# Shaping a two-helix minibinder against NifQ

Our target was the nitrogen fixation protein NifQ from Vibrio, or possibly one domain of it: MGRRDELLRFWQHIVTAYCADQTTLPPFLGLSQGDCATLMDQLDNIGGSLHRHRCSMQILPLSTEKQAVFYDLLRLRADETEQISQLLAKHVNTDSFYSCFAVRVISCACMGSSHLWSDLGLPERPVLGEMIRHYFPALHQKNVHNMRWKRFFYKQLCEAGGDYVCRAPSCAECSSYSECYSVTD

Our starting point was this 67-residue minibinder: SKEEHIEFLKEMYDINLKYKNSFVKKLEKIADKKDKKKAKKYLKSMIEIYSALLKVLKKRLEKVENQ

Here is the predicted structure of the unmutated complex.
């Protein structure tokens, strides 16, 4: 998959939803201002109609108060976000320019309160599956039971520690993969 | 609107309260287990974090209600 395909299949959806205030991603998608500007410029260069709306890279206006709340909550959850980032970085495909963006943006989206594909602004779960397969192929292969992606990432953190407890905030009781799996993420 | 903002903050409070309570229940289930030291430390840390989240949300809700 080339850069144009990655932009059209994944990043155009994410940026469009972010600019339309449809997600709770932090300012600049959780990227540095420079990295976000690079992504926006590359989307403009491929000529998609929705990228013509220049997204504000400012801290949020009044119509985006939800993003401001999630930004505050994300800051308090920085250690949790970093653990997810480290998990993703260990499995990242280094052949793509956007791999580091995927690590950071997905980690921030994991702190949202909805399904991961929805918190990213992707149109459906299969697109998220393709994105994870592309950027984190070894990690994608490990999800043999098609577990909800947020829950799966937290389970990987637990197993790496050898002292299992389900770290996912949305799951009160998971002692094994068979007890935690779901097809609805 | 002010009413929509209050409803949103209340929903966020309820969600994060459920998250805090989830960690509390997990900690209670392993409280007397000697071989779960890292898990207990993690759960205690998460309970503290989510307690702070709830304080932030309550403060924001009070601010909006007093406008």
């Amino acid at each position: 998959m080339g850069r144009r395909d990655e932009l059209l299949r994944f990043w155009q959806h994410i940026v469009t939803a972010y600019c339309a205030d449809q997600t709770t991603l932090p300012p600049f998608l959780g990227l540095s201002q420079g990295d976000c500007a690079t992504l926006m410029d590359q989307l403009d260069n491929i000529g998609g109609s929705l990228h013509r709306h220049r997204c504000s890279m400012q801290i949020l206006p009044l119509s985006t108060e939800k993003q401001a709340v999630f930004y505050d909550l994300l800051r308090l959850r920085a250690d949790e976000t970093e653990q997810i980032s480290q998990l993703l970085a260990k499995h990242v495909n280094t052949d793509s320019f956007y791999s580091c963006f995927a690590v950071r943006v997905i980690s921030c989206a994991c702190m949202g309160s909805s399904h991961l594909w929805s918190d990213l602004g992707l149109p459906e779960r299969p697109v998220l599956g393709e994105m994870i397969r592309h950027y984190f192929p070894a990690l994608h292969q490990k999800n043999v039971h098609n577990m909800r992606w947020k829950r799966f990432f937290y389970k990987q953190l637990c197993e790496a520690g050898g002292d299992y407890v389900c770290r996912a905030p949305s799951c009160a009781e998971c002692s094994s993969y068979s007890e935690c799996y779901s097809v609805t993420d | 609107s002010k009413e929509e903002h209050i409803e949103f903050l209340k929903e966020m409070y309820d969600i994060n309260l459920k998250y805090k309570n989830s960690f509390v229940k997990k900690l209670e289930k392993i409280a007397d287990k000697k071989d779960k030291k890292k898990a207990k430390k993690y759960l205690k840390s998460m309970i503290e974090i989510y307690s702070a989240l709830l304080k932030v949300l309550k403060k924001r809700l009070e601010k909006v209600e007093n406008q």

The site on the target had two main parts. One was a helical surface, where nonpolar Val69, Phe70, Leu73 and Leu76 lay among charged residues such as Glu65, Asp72 and Arg77. The other was a cysteine-rich loop running from Asp163 to Ser175, with the target's Ser113 contributing from a separate loop. Both of the binder's helices reached both parts.

All the structures and binding outcomes here were predicted from computer models, and none was measured. A script chose the swaps, making each new design from the best design so far.

## Design 1: S22L

We began in the binder's first helix with S22L. Ser22 hydrogen-bonded to the backbone of the target's Pro169 and Cys171 and rested against Ala172.

For binding to the target, the swap was predicted to be detrimental. The variant could not be placed reliably on NifQ, so its contacts were unknown. Leucine's side chain cannot form hydrogen bonds, and it probably suited that exposed backbone poorly. We kept the starting design.

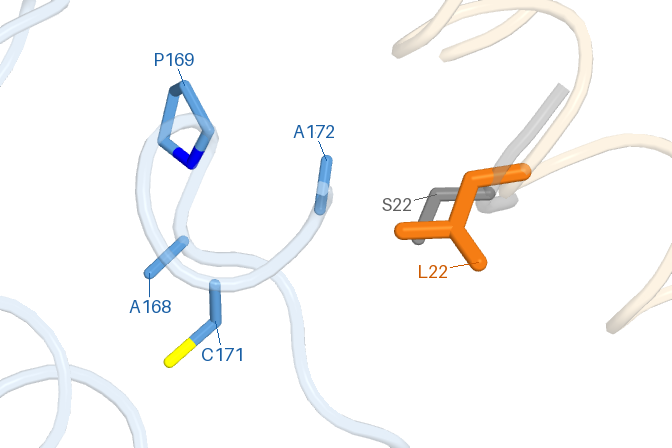
S22L is shown beside the target's Pro169, Cys171 and Ala172, with the old side chain in gray, the new one in orange and target residues in blue. Only one of the repeated predictions is pictured each time, with dashes for its possible hydrogen bonds; the text goes by what most predictions agree on, which may be fewer bonds.

## Design 2: I49L and R60I

I49L and R60I both fell in the second helix. Ile49 only grazed the target's Leu76 and Arg77, while Arg60 lay against Val69 and formed a salt bridge with Asp72.

As a result of these swaps, predicted affinity decreased, and no dependable bound structure emerged. Isoleucine cannot pair with an aspartate's charge, which made the salt bridge a reasonable suspect, though I49L could also have contributed.

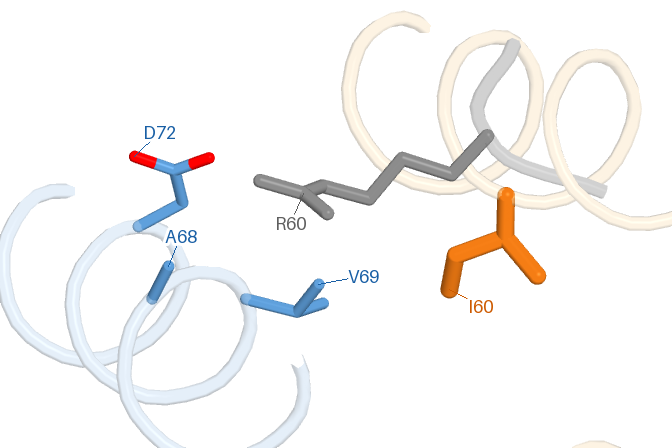
R60I is shown with the target's Ala68, Val69 and Asp72.

## Design 3: A39V

A39V changed a small residue early in the second helix. Ala39 touched the target's Val165, and its backbone hydrogen-bonded to Asp163.

The modelled interface after A39V was plausibly less stable, and the binder's position became uncertain. Valine branches right beside the backbone, so it may have crowded this close approach to the target's loop.

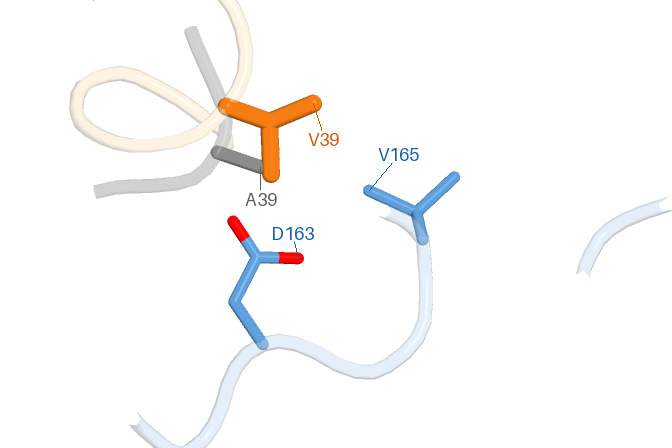
A39V is shown with the target's Asp163 and Val165.

## Design 4: F23V and K26Q

F23V and K26Q both faced the cysteine-rich loop. The binder's Phe23 leaned on the target's Pro169, and its Lys26 hydrogen-bonded to the backbone of Cys166, Ala168 and Cys171.

In this variant, predicted recognition of the target was poorer, with no trustworthy placement. Aromatic rings sit well against proline, and a lysine's positive tip suits backbone carbonyl oxygens. Giving up either could have mattered.

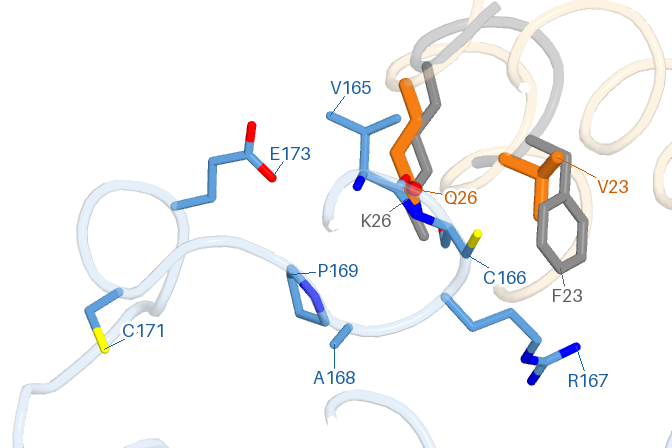
K26Q and F23V are shown with the target's loop, including Cys166, Ala168, Pro169 and Cys171.

## Design 5: H5E and K26Q

Here K26Q came with H5E. The binder's His5 touched the target's Glu65, far along the first helix from where Lys26 met the loop backbone.

When binding was modelled, the result was a loss relative to the best design so far, and the bound arrangement was unresolved. The new glutamate may have repelled the target's Glu65. K26Q had now appeared in two losses, although never alone.

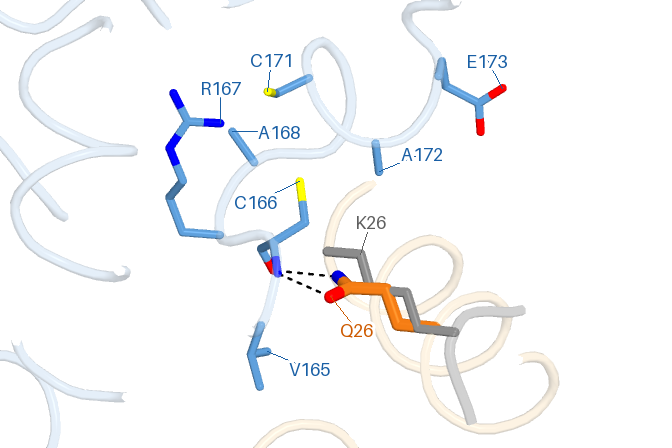
K26Q is shown with the target's Cys166, Ala168, Cys171 and their neighbours.

## Design 6: K29N

K29N sat at the edge of the interface, where the binder's Lys29 only brushed the target's Glu173.

The computed effect on binding was detrimental, and the model gave no clear docking. Such a light contact hardly explained that, though asparagine may have given up a longer-range attraction to the glutamate, and it is also less comfortable in a helix.

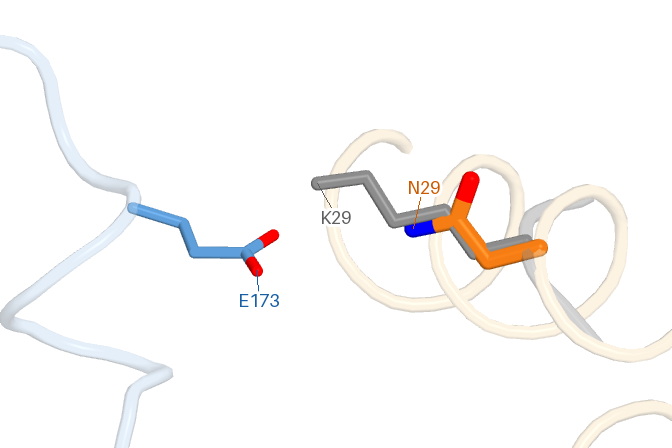
K29N is shown with the target's Glu173.

## Design 7: K26P and R60A

K26P and R60A replaced two positive residues. Lys26 bonded to the target's loop backbone, and Arg60 paired with the target's Asp72.

With these swaps, expected affinity fell, and the variant found no convincing position. Neither new side chain could make its predecessor's polar bonds, and proline tends to break a helix. Any of these could have been responsible, and the starting design remained our best.

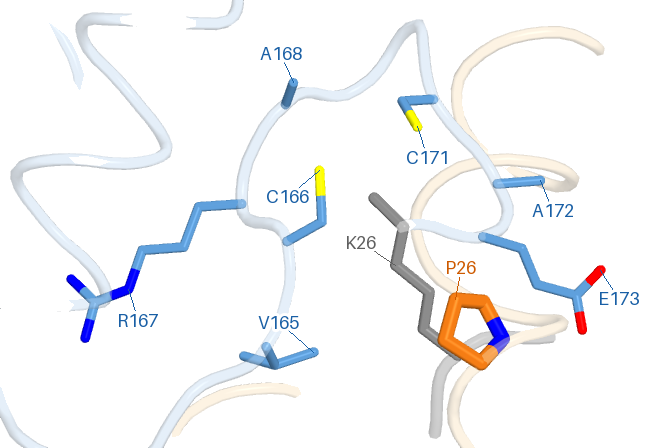
K26P, with the variant laid onto the earlier design's pose, is shown near the target's Cys166, Ala168 and Cys171.

## Design 8: A39S

A39S returned us to the binder's Ala39, with its contact to the target's Val165 and its backbone bond to Asp163.

After this swap, the predicted interface was plausibly more stable. Ser39 kept the Val165 contact and hydrogen-bonded to Asp163 through its side chain, while the binder's Lys38 lost touch with that aspartate. Serine probably stayed small enough for a spot that valine had not suited, while adding a useful hydroxyl. This became the best design so far, and we carried A39S forward.

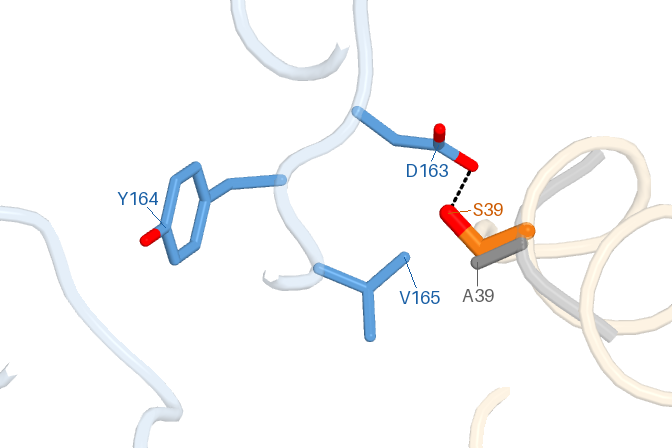
A39S is shown with the target's Asp163, Tyr164 and Val165.

## Design 9: Y42H

One helical turn along came Y42H. The binder's Tyr42 lay against the target's Arg167.

Modelled recognition of the target was much poorer, and the complex could not be pinned down. Tyrosine offers arginine a broad, electron-rich face, which histidine's smaller ring probably could not match. Because this swap came alone, the large loss pointed directly at position 42.

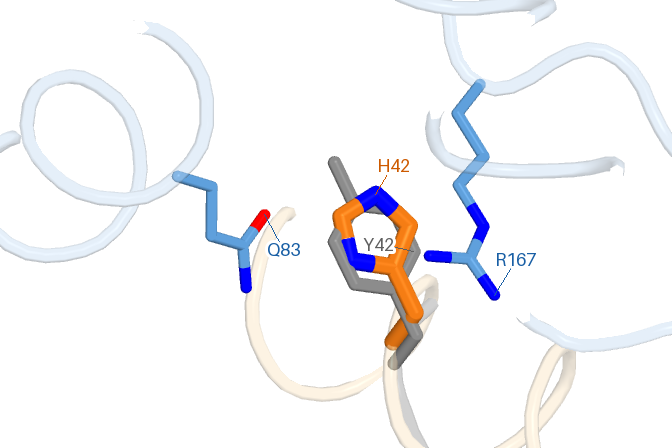
Y42H is shown with the target's Gln83 and Arg167.

## Design 10: S22V and I49Y

S22V and I49Y changed one residue in each helix. Ser22 now bonded to the backbone of the target's Pro169 and touched Ala172, and Ile49 just reached the target's Leu76.

The binding prediction showed a large loss against the best design so far, without a reliable structure to inspect. Like leucine earlier, valine removed the hydrogen-bonding side chain at position 22. The bulky tyrosine might also have crowded the target's helix.

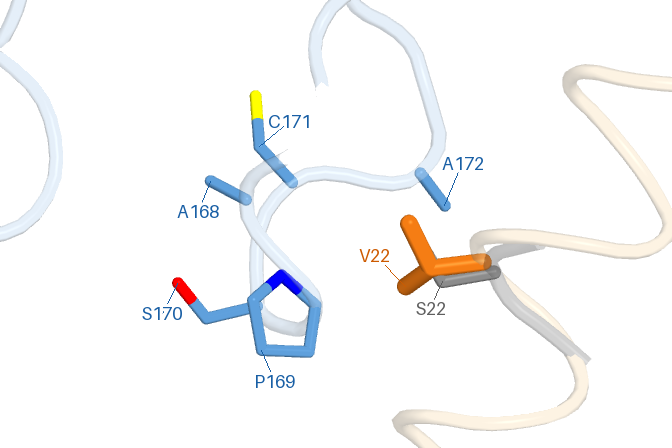
S22V, with the variant laid onto the earlier design's pose, is shown by the target's Pro169, Cys171 and Ala172.

## Design 11: F8H and L53F

F8H and L53F both faced the target's helical surface. The binder's Phe8 covered the target's Lys66, Val69 and Phe70, and its Leu53 nestled against Leu73, Leu76 and Arg77.

For binding, the pair was predicted to be strongly detrimental, and the binder had no well-defined placement. Histidine brought polarity to a largely greasy patch, and phenylalanine may have been too big for leucine's space. The two effects could not be separated.

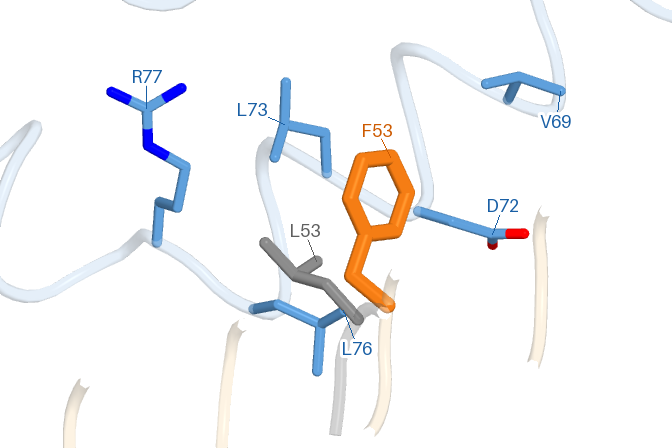
L53F is shown with the target's Leu73, Leu76, Arg77 and nearby residues.

## Design 12: I49V and L53I

I49V and L53I sat a turn apart in the second helix. Ile49 skimmed the target's Leu76, and Leu53 fitted against Leu73, Leu76 and Arg77.

As a result of these swaps, predicted affinity increased greatly. Ile53 kept leucine's partners, and Val49 lightly touched Leu76 and Arg77. Elsewhere, the binder's Lys26 lost its contact with the target's Val165 and its bond to Cys171, and Lys29 lost a salt bridge it had been making with Glu173.

Those contacts did not explain the gain. The reshaped side chains may have let the helices sit together more snugly, but neither swap could take the credit alone. Both went forward in the new best design so far.

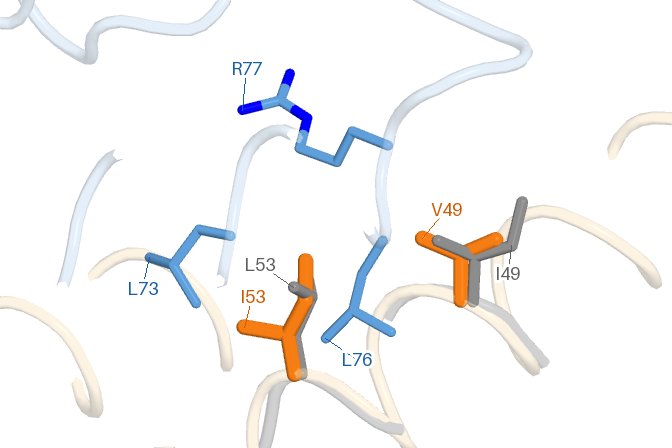
L53I and I49V are shown with the target's Leu73, Leu76 and Arg77.

## Design 13: F23N and K26E

F23N and K26E took us back to the loop. The binder's Phe23 rested on the target's Pro169, while Lys26 bonded to the backbone of Cys166 and Ala168 and touched Ala172.

The computed interface was plausibly less stable. Neither new residue kept a lasting contact with the target, and the binder's Tyr50 lost a hydrogen bond to the target's Glu80. Glutamate cannot donate hydrogen bonds to carbonyl oxygens, and asparagine offers proline little surface, so both may have contributed.

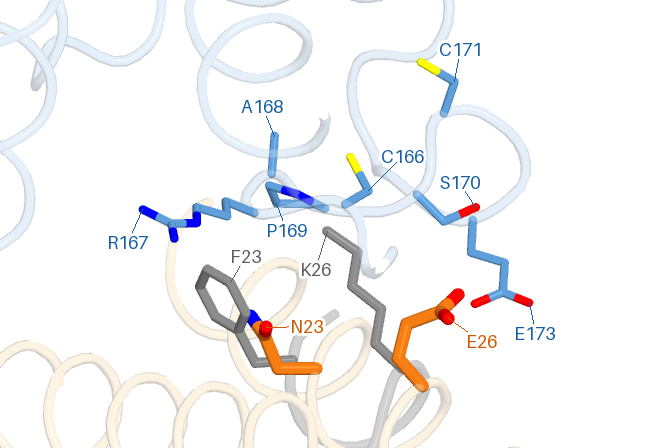
K26E and F23N are shown with the target's loop, including Cys166, Ala168 and Pro169.

## Design 14: S22N and D35G

Next came S22N and D35G. Ser22 was bonding to the backbone of the target's Pro169 and Ala172, while Asp35, in the binder's connecting loop, had no regular partner on the target.

In this variant, predicted recognition was intact, at about the same level. Asn22 bonded to the backbone of Pro169 and Ser170 and touched Cys171 and Ala172, and Gly35 stayed clear of the target. The binder's Lys26 regained its bond to Cys171 and its Tyr50 reached Pro169, but Ser39 lost a backbone bond to Asp163.

Asparagine is nearly as large as leucine, so position 22 seemed to depend more on hydrogen bonding than on size. Neither swap was kept.

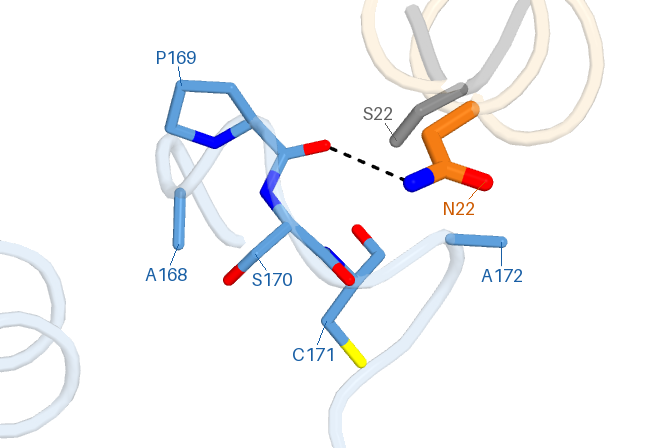
S22N is shown with the target's Pro169, Ser170, Cys171 and Ala172.

## Design 15: M12Q and K26R

M12Q and K26R both lay in the first helix. Met12 pressed against the target's Phe70, and Lys26 bonded to the backbone of Cys166 and Ala168 while touching Ala172.

Here the modelled binding was a gain over the best design so far. Gln12 only brushed the target's Phe70 and Leu73, and Arg26 kept the backbone bonds without the Ala172 contact. Arginine's broad, positive tip may have matched the loop's carbonyls better, although M12Q could equally have helped. We carried both forward.

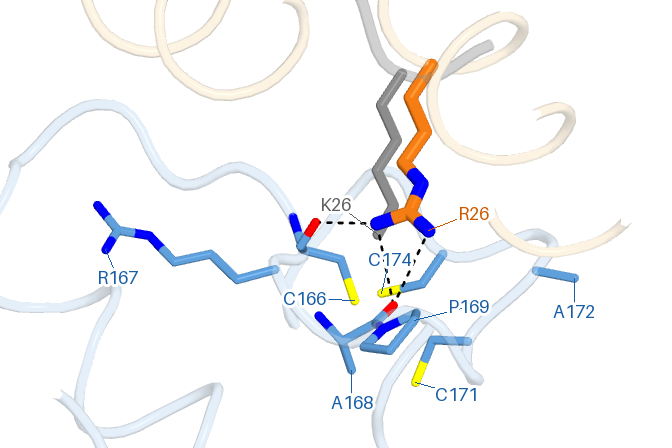
K26R is shown with the target's Cys166, Ala168 and surrounding loop residues.

## Design 16: Q12V and R26I

Q12V and R26I revisited those positions, where Gln12 grazed the target's Phe70 and Leu73 and Arg26 held the backbone of Cys166 and Ala168.

The predicted effect on binding was strongly detrimental. Val12 made the same light contacts, but Ile26 merely skimmed the target's Val165, Cys166 and Cys171. The binder's Phe23 gained a contact with Ala168 and its Lys36 a bond to the backbone of Asp163, while its Leu43 and Val56 parted from Val165 and Leu76, respectively.

The missing hydrogen bonds at position 26 were the likelier cause. That fitted the losses with glutamine, proline and glutamate there, though each had come with a second swap.

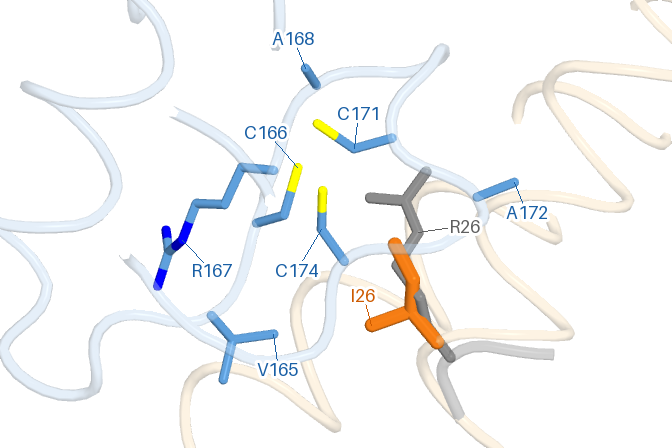
R26I is shown with the target's Val165, Cys166, Ala168 and Cys171.

## Design 17: F8E

F8E changed the binder's ring that covered the target's Lys66, Val69 and Phe70.

As a result, computed affinity dropped sharply. Of those partners, Glu8 kept only Lys66. The binder's Arg60 gained a salt bridge with the target's Glu65, and its Val56 lost contact with Leu76. A charge near the lysine apparently could not make up for uncovering Val69 and Phe70, a reading consistent with the earlier design containing F8H.

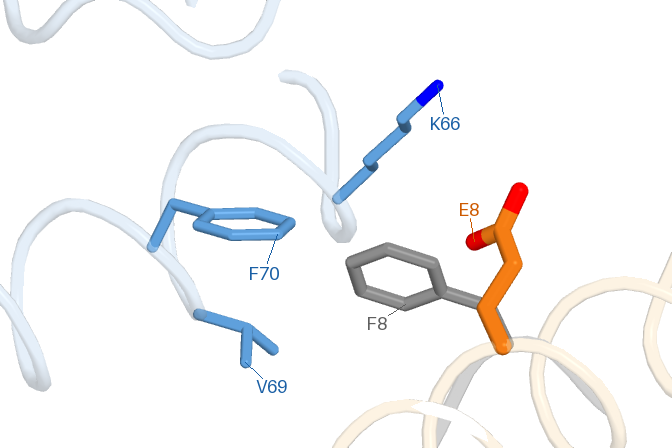
F8E is shown with the target's Lys66, Val69 and Phe70.

## Design 18: S45K

S45K lengthened a side chain in the second helix, where Ser45 had no consistent contact with the target.

The predicted interface was plausibly as stable as before. Lys45 formed a salt bridge with the target's Asp79, while the binder's Arg26 picked up a contact with Cys171 and its Lys29 a bond to the backbone of Glu173. A salt bridge at the rim competes with water, which may be why the additions brought no clear benefit. The swap was not kept.

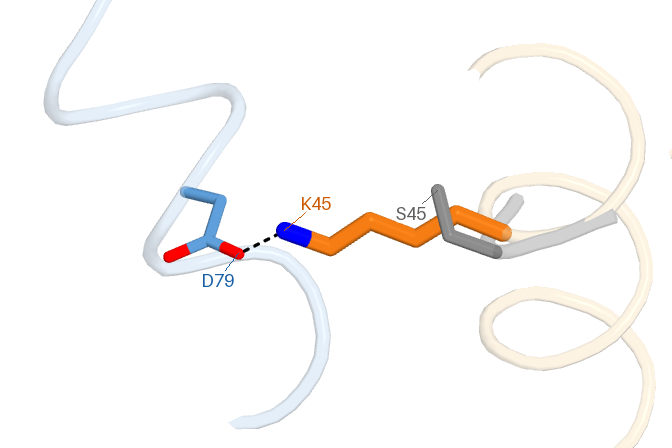
S45K is shown with the target's Asp79.

## The resulting binder

The overall best was design 15, carrying M12Q, K26R, A39S, I49V and L53I. It was predicted to bind far better than the start, with a confidently modelled interface.

Its sequence was: SKEEHIEFLKEQYDINLKYKNSFVKRLEKIADKKDKKKSKKYLKSMIEVYSAILKVLKKRLEKVENQ

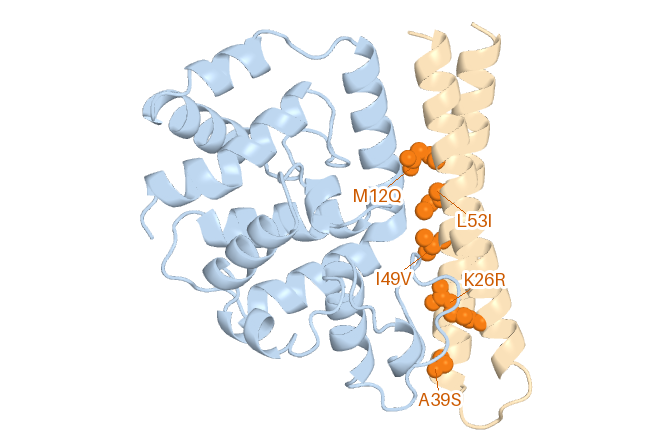
The whole final complex is shown with the target in pale blue, the binder in pale orange and the side chains that differ from the start as orange spheres.

## What NifQ asked of a binder

On the target's helical surface, the predictions favored nonpolar cover: the binder's Phe8 over Val69 and Phe70, and its Ile53, Val56 and Leu57 along Leu73 and Leu76. Ile53 did best together with a small Val49. Around them, the binder's His5, Tyr50 and Arg60 made polar bonds to the target's Glu65, Arg77 and Asp72, although none was tested alone.

At the target's loop, the predictions favored a long, positive side chain at binder position 26 for the backbone of Cys166 and Ala168, a small hydroxyl at 39 for Asp163, and tyrosine at 42 against Arg167. They also favored a polar residue at 22, even though Ser22 showed only its Ala172 contact in the final model. The binder's Tyr19 and Phe23 covered Pro169, and its Lys29 appeared worth keeping.

The predictions argued against a polar or charged residue at binder position 8, a greasy one at 22, valine at 39 and histidine at 42. On the evidence of paired swaps, they also disfavored dropping the positive charge at 26 or 60, or the ring at 23. Above all, they favored keeping nonpolar side chains on the target's greasy helical patch and hydrogen-bond donors facing its loop backbone.